Our target was the DUF6287 domain-containing protein from Streptococcus canis: MDLESIKQGNFSSISGTWRRARDGSTLVFDNQGLTDQSLELSISIVDGNVIGSLKQNDSMTGGSIVVFLPAGVSHPYATNEAPDKSDQTKERIWSGNGIAYDDSDFYYKVGN

We started from this nanobody, numbered sequentially along its chain: EVQLVESGGGLVQAGGSLRLSCVASGITIISDRMAWYRQPPGNERDWVATIILDFLNYADSVKGRFTVSRDNAKNTLYLQMNSLEPEDTATYYCWDFSRKIWGQGTLVTVSS

Predicted starting complex, target first:
Amino acid sequence: MDLESIKQGNFSSISGTWRRARDGSTLVFDNQGLTDQSLELSISIVDGNVIGSLKQNDSMTGGSIVVFLPAGVSHPYATNEAPDKSDQTKERIWSGNGIAYDDSDFYYKVGN
Amino acid sequence: EVQLVESGGGLVQAGGSLRLSCVASGITIISDRMAWYRQPPGNERDWVATIILDFLNYADSVKGRFTVSRDNAKNTLYLQMNSLEPEDTATYYCWDFSRKIWGQGTLVTVSS
């Protein structure tokens, strides 16, 4: 996962399918970004982190925070009371709107 | 020591409106990474809305009725709540993602 390339709009380092265990949902990236036209991903740089917003484009009400996490990097909003419970040895994409960071909330790249 | 102070809560009739404010203590600048949460009586704290830079996300239950805004000149985060319903009754908290601190809360009671 290359955060500098993602900052520049190049998603090649994360291209492929990512799956979250909580609901079985997937995110699919190509080199230009998220391939699902029904989803809107907006990203920004916040204190060196790639953080953004993920929403459905049509009459969907709501959305979530998205965080791109290289291997060995903990979730920037995790605390001692709400720790990052993911497999931090792997690249992950987190999406959520709570303050709990359970492993099932993280997307992991699948061999698709 | 930085403290967040919410205000603007109170008793309001269903269909009514309130605007909540959140300020940091002293001359401390409100972060560009803030959220609103609420805790209904006897329940856990629920996510309401998030503002990260220009990204705005809302819980499905409040989208179209609530608006988050930030006034940098007044160093204040706002939650405008319209078309209030009895299920919006809760103590409302602001959260600072950067400092990882909660406000003290402001009670909103919506009567039927």

The structures and binding effects you'll hear about, however believable, were computed rather than measured.

## Position 58

We began with Y to L at position 58, and computed binding went down. The binder's Y58, in CDR2, had only grazed target T61 and G62, yet with leucine the nanobody could not be placed reliably. Such light contacts don't explain the loss. We kept the starting design as the parent.

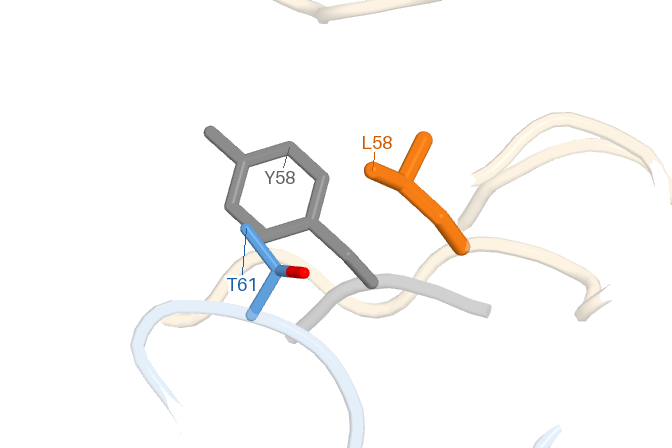
Y to L at position 58 near target T61, with the old side chain gray, the new one orange and target residues blue. In every panel, a dashed line is a polar contact in that particular model; some don't hold up in repeat predictions, and the text doesn't count them.

## Positions 52 and 55

Next came I to V at position 52 with F to L at position 55, a pair predicted to diminish binding. In the parent's CDR2, I52 lay against target I65, while F55 covered target S42, I43, S44, G52 and S53. The variant had no dependable binding mode. Both side chains shrank, so lost packing is plausible, though we can't blame either alone.

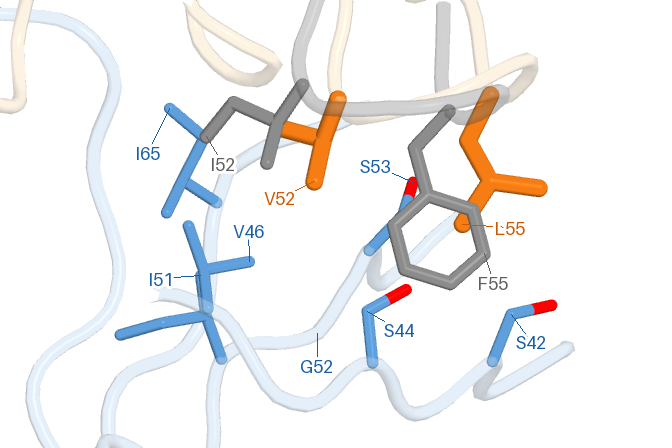
I to V at position 52 and F to L at position 55, with target S42, S44, V46, I51, G52, S53 and I65.

## Position 55

With F to S at position 55 alone, predicted affinity was lower. A small, polar serine presumably couldn't cover the target surface from S42 to S44, or G52 and S53, as the ring had. The modelled complex was too uncertain to tell us more.

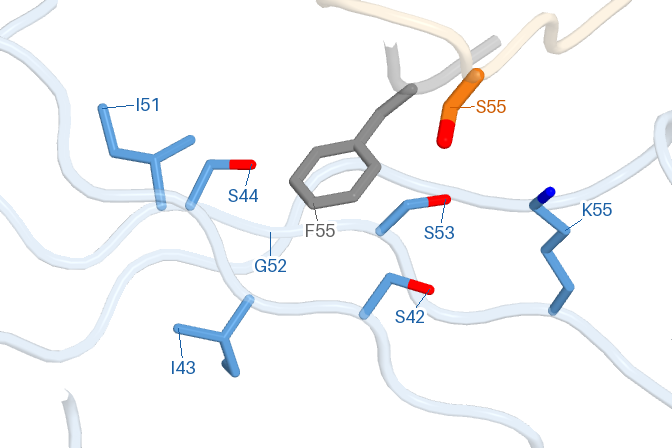
F to S at position 55, with target S42, I43, S44, I51, G52, S53 and K55.

## Positions 56 and 57

The variant with L to T at position 56 and N to S at position 57 was predicted to bind more weakly. Binder L56 had merely brushed target K55, whereas binder N57 hydrogen-bonded to target S53 and rested on G63. Serine may have been too short to do the same, but with two mutations and no clear placement, that remained a guess.

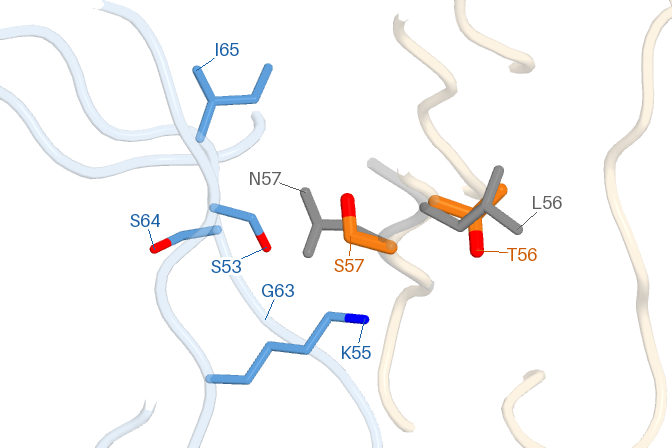
L to T at position 56 and N to S at position 57, overlaid on the parent's pose beside target S53, K55, G63, S64 and I65.

## Positions 50 and 55

Then came T to V at position 50 with F to Q at position 55, and computed binding went up. Valine replaced threonine's hydroxyl with a methyl, kept the contact with target I65 and added target N97. Glutamine retained only target S53 from the ring's broad footprint. Nearby, binder L53 reached target S44 and G52, and binder N57 gained a hydrogen bond to target N97.

A nonpolar neighbor may have suited target I65, or CDR2 may have settled better as a whole. Neither mutation was tested alone, and both went into the new parent.

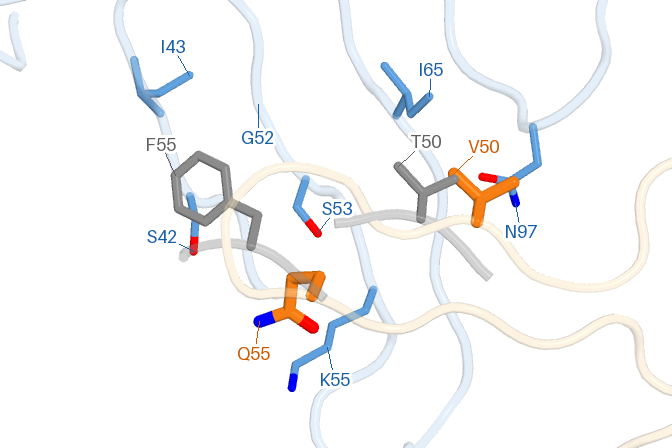
T to V at position 50 and F to Q at position 55, with target S42, I43, G52, S53, K55, I65 and N97.

## Position 33

In CDR1, R to F at position 33 was predicted to boost binding. Arginine had touched target V46 and formed a salt bridge with D47. Phenylalanine gave those up to sit against target I65 and Y77, which suggests that covering this hydrophobic patch was worth more than the charge pair.

Elsewhere, binder L53 traded target S44 and G52 for V46, binder Q55 gained a hydrogen bond to target S53, and binder W95 met target T79, while binder V50 lost target I65. We carried F33 forward.

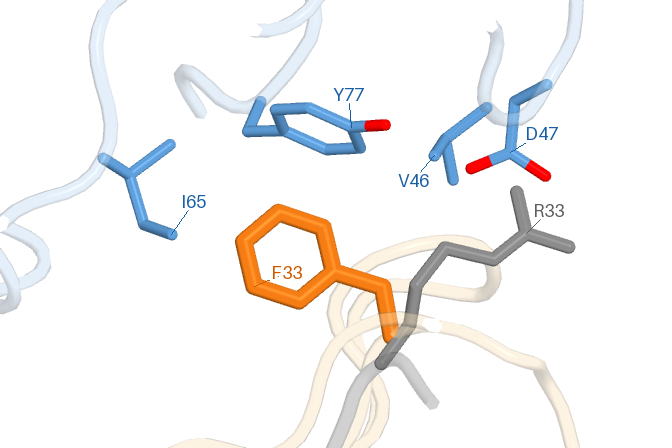
R to F at position 33, with target V46, D47, I65 and Y77.

## Positions 52 and 98

Combining I to P at position 52 with S to E at position 98 made predicted affinity far lower. The parent's I52 touched target V46, I51 and I65, and proline kept only I65. In CDR3, S98 had hydrogen-bonded to target D47, whereas glutamate lay against target V46. Thinner packing and an acid near another acid could both have hurt, despite new contacts from binder V50 and N57.

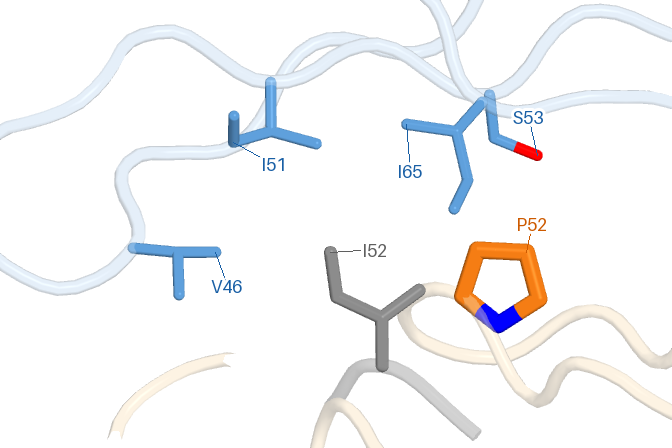
I to P at position 52, with target V46, I51, S53 and I65.

## Positions 33 and 57

With F to D at position 33 and N to L at position 57, the nanobody was much less likely to bind, by the model. No convincing complex emerged. Aspartate put a charge where the ring had met target I65 and Y77, and leucine couldn't supply asparagine's hydrogen bond to target N97. Either could have been costly.

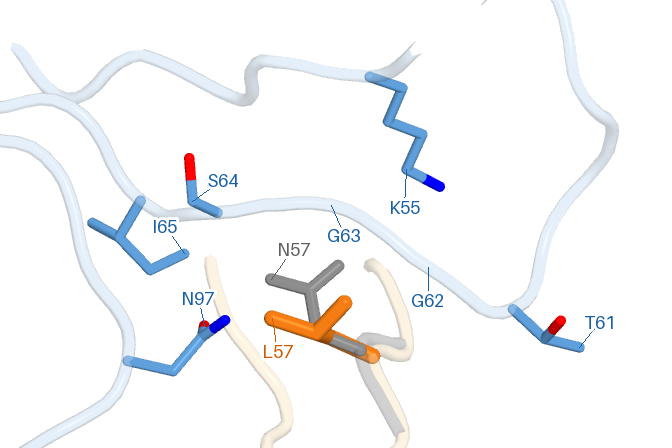
N to L at position 57, overlaid on the parent's pose beside target K55, T61 through I65, and N97.

## Position 97

Over in CDR3, F to V at position 97 sent computed binding sharply down. Phenylalanine had spanned target Y77 and I99, while valine reached only Y77. Hydrophobic character alone apparently wasn't enough here.

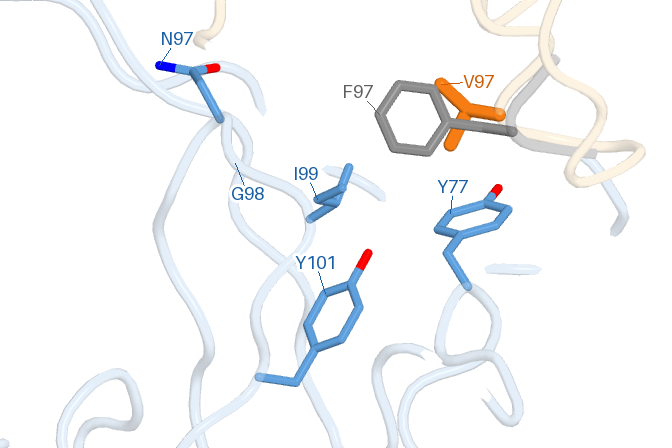
F to V at position 97, with target Y77, N97, G98, I99 and Y101.

## Position 52

The variant with I to L at position 52 was predicted to bind more tightly. Leucine touched the same target residues, V46, I51 and I65, and binder V50 regained target I65. Moving the side chain's branch point may have eased the fit on these hydrophobic strand residues. This became the parent.

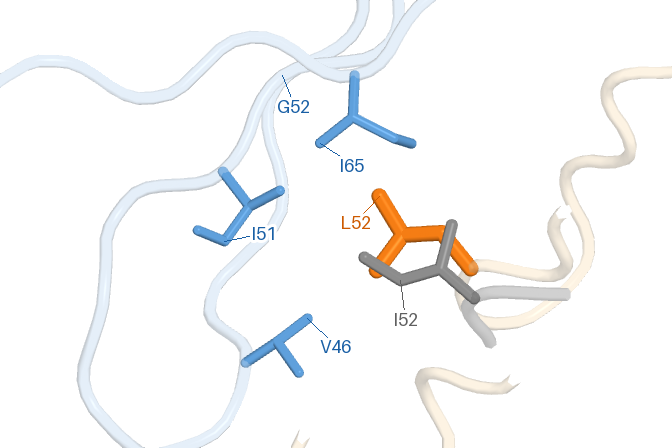
I to L at position 52, with target V46, I51, G52 and I65.

## Position 33

F to N at position 33 was predicted to diminish binding greatly, and left the nanobody without a trustworthy position. Asparagine is neutral, so charge wasn't needed to do damage here. Losing the large nonpolar surface against target I65 and Y77 was probably enough.

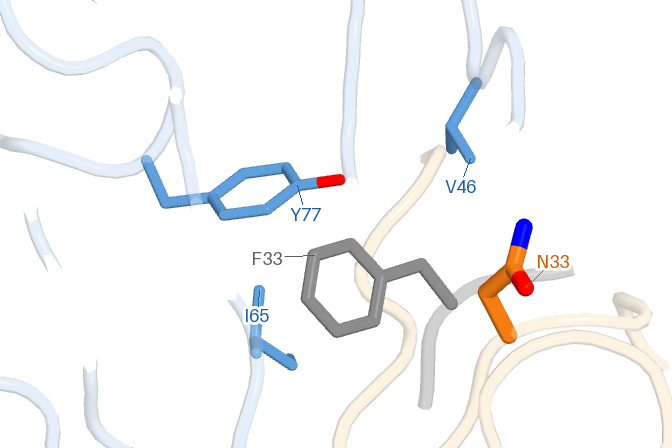
F to N at position 33, with target V46, I65 and Y77.

## Position 55

After Q to L at position 55, predicted affinity was much lower. Leucine stayed against target S53 and added I65, but lost glutamine's hydrogen bond to S53. Perhaps the added packing was too little to repay that bond, though the contacts hardly explain so large a drop.

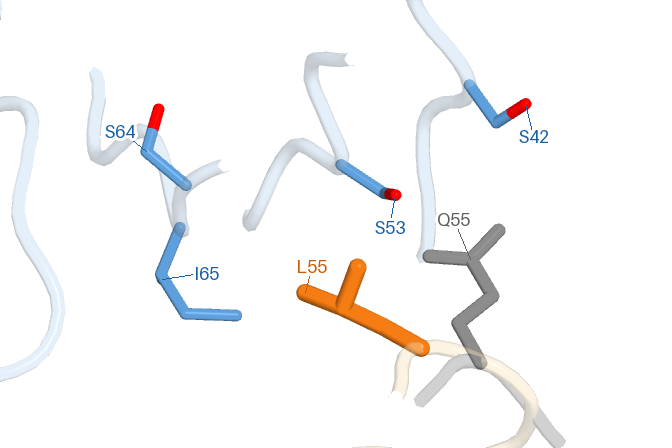
Q to L at position 55, with target S42, S53, S64 and I65.

## Positions 53 and 100

When L to W at position 53 was paired with K to Y at position 100, computed binding went far down. Binder L53 had rested on target V46. Binder K100, in CDR3, had lain along target Y77 and T79 and hydrogen-bonded to the backbone of P76 and A78. The variant couldn't be positioned with confidence. Tryptophan may have been too bulky, or tyrosine unable to reproduce the flexible lysine's bonds.

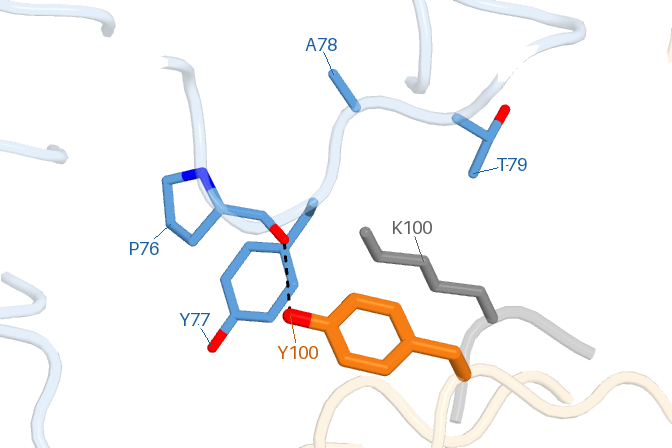
K to Y at position 100, with target P76, Y77, A78 and T79.

## Positions 58 and 97

Y to T at position 58 with F to I at position 97 gave a variant predicted to bind far more weakly. Its interface was too uncertain to read. Binder Y58 had only skimmed target T61, so losing the ring against target Y77 and I99 is the tempting explanation. But remember that replacing Y58 alone had hurt too.

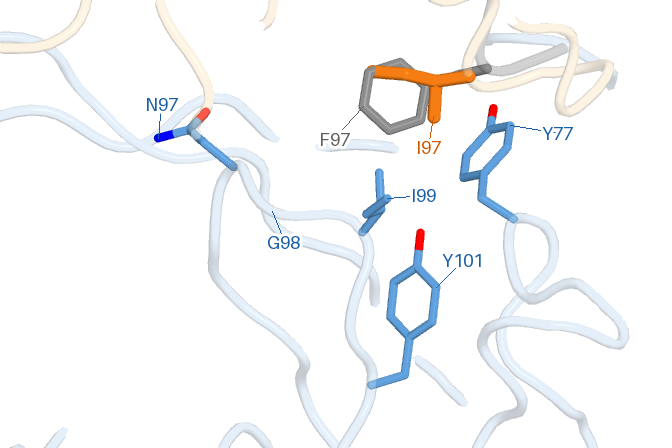
F to I at position 97, overlaid on the parent's pose beside target Y77, N97, G98, I99 and Y101.

## Positions 33 and 98

For F to V at position 33 with S to A at position 98, predicted affinity was lower. Valine kept target Y77 but exchanged I65 for V46, which binder L52 no longer touched. Alanine, lacking a hydroxyl, lost the hydrogen bond to target D47. We couldn't separate the two effects.

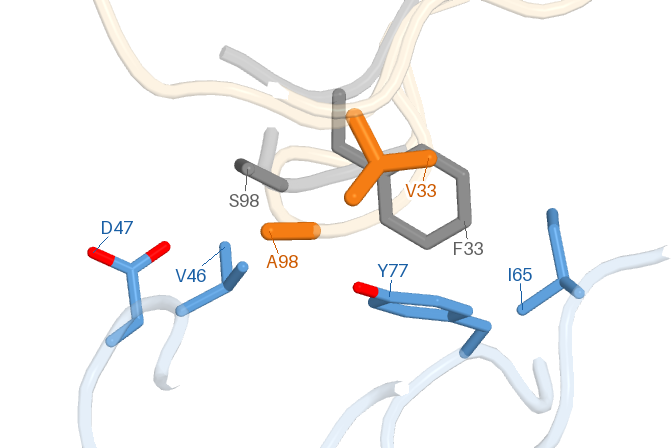
F to V at position 33 and S to A at position 98, with target V46, D47, I65 and Y77.

## Position 97

F to T at position 97 left the nanobody far less likely to bind, by the model. No reliable arrangement was found. Short and partly polar, threonine was presumably a poor substitute for a ring spanning target Y77 and I99.

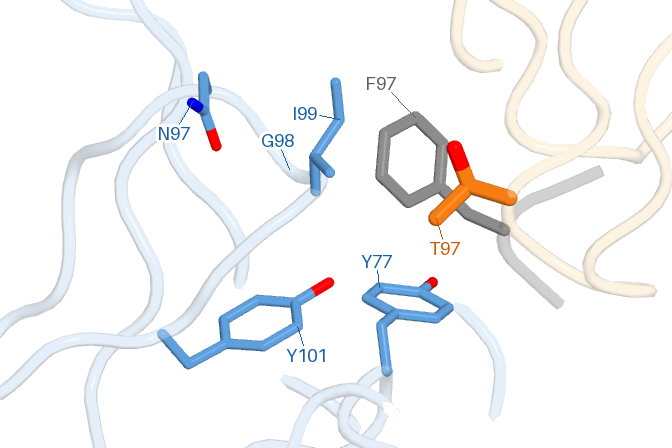
F to T at position 97, with target Y77, N97, G98, I99 and Y101.

## Position 97

What about F to L at position 97? Computed binding went steeply down, with no well-defined complex. Leucine is nonpolar and longer than valine, so the site between target Y77 and I99 seemed to need the size or flat aromatic face of phenylalanine. The parent kept its F97.

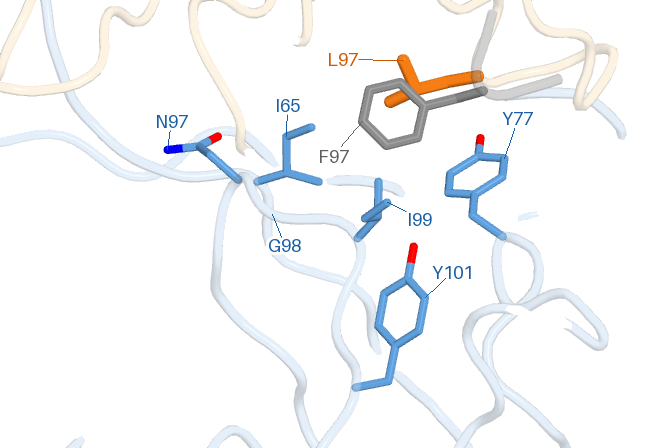
F to L at position 97, with target I65, Y77, N97, G98, I99 and Y101.

## Position 55

With Q to F at position 55, predicted affinity was higher. The hydrogen bond to target S53 disappeared, as it had with leucine, but the ring spread across target S53, K55, G63, S64 and I65, plausibly enough to compensate. Notice that this was the starting residue, now on a largely different patch.

Hydrogen bonds to the target's backbone shifted too. Binder Y37 switched from target N97 to I99, binder W47 gained one to target N97, and binder N57 replaced its packing against target G63 with another. We kept this mutation.

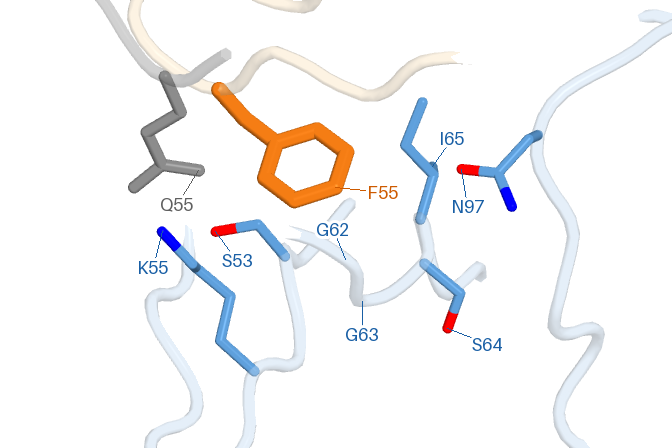
Q to F at position 55, with target S53, K55, G62 through I65, and N97.

## What this target wanted

That variant was the best overall: EVQLVESGGGLVQAGGSLRLSCVASGITIISDFMAWYRQPPGNERDWVAVILLDFLNYADSVKGRFTVSRDNAKNTLYLQMNSLEPEDTATYYCWDFSRKIWGQGTLVTVSS

It was predicted to bind far more tightly than the starting design. Its net mutations were R to F at position 33, T to V at position 50 and I to L at position 52.

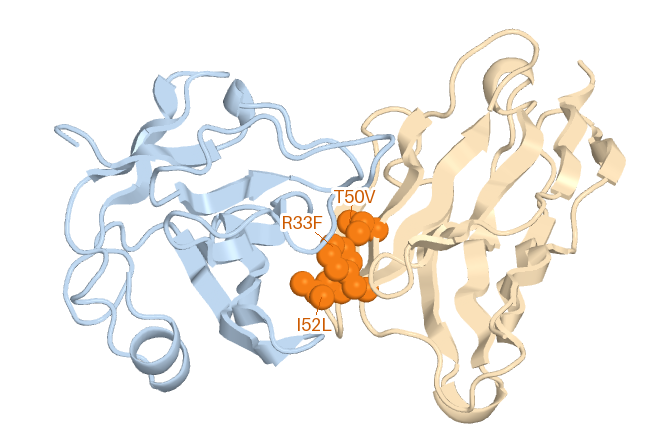
The whole final complex, with the target pale blue, the binder pale orange and side chains that differ from the start as orange spheres.

So what did the predictions favor? At the center, they favored hydrophobic cover for target V46, I65, Y77 and I99. That meant aromatic rings at binder positions 33 and 97, with aliphatic side chains at 50, 52 and 53. At binder position 55, context seemed to matter: glutamine served along the way, but phenylalanine did best with the other mutations in place.

Around that center, the favored design kept its hydrogen bonds. Binder S98 paired with target D47, binder K100 with the backbone of target P76 and A78, and binder N57 with target G63 and N97. The binder's framework residues Y37, W47 and W102, along with its W95, held the target loop carrying N97 and I99. These roles rested on modelled contacts, since none of those residues was mutated alone.

The predictions argued against small polar residues at binder position 33, serine or leucine at 55, and every smaller substitute tried at 97. They also favored leaving binder Y58 alone, a reminder that a residue with very little contact isn't necessarily free to change.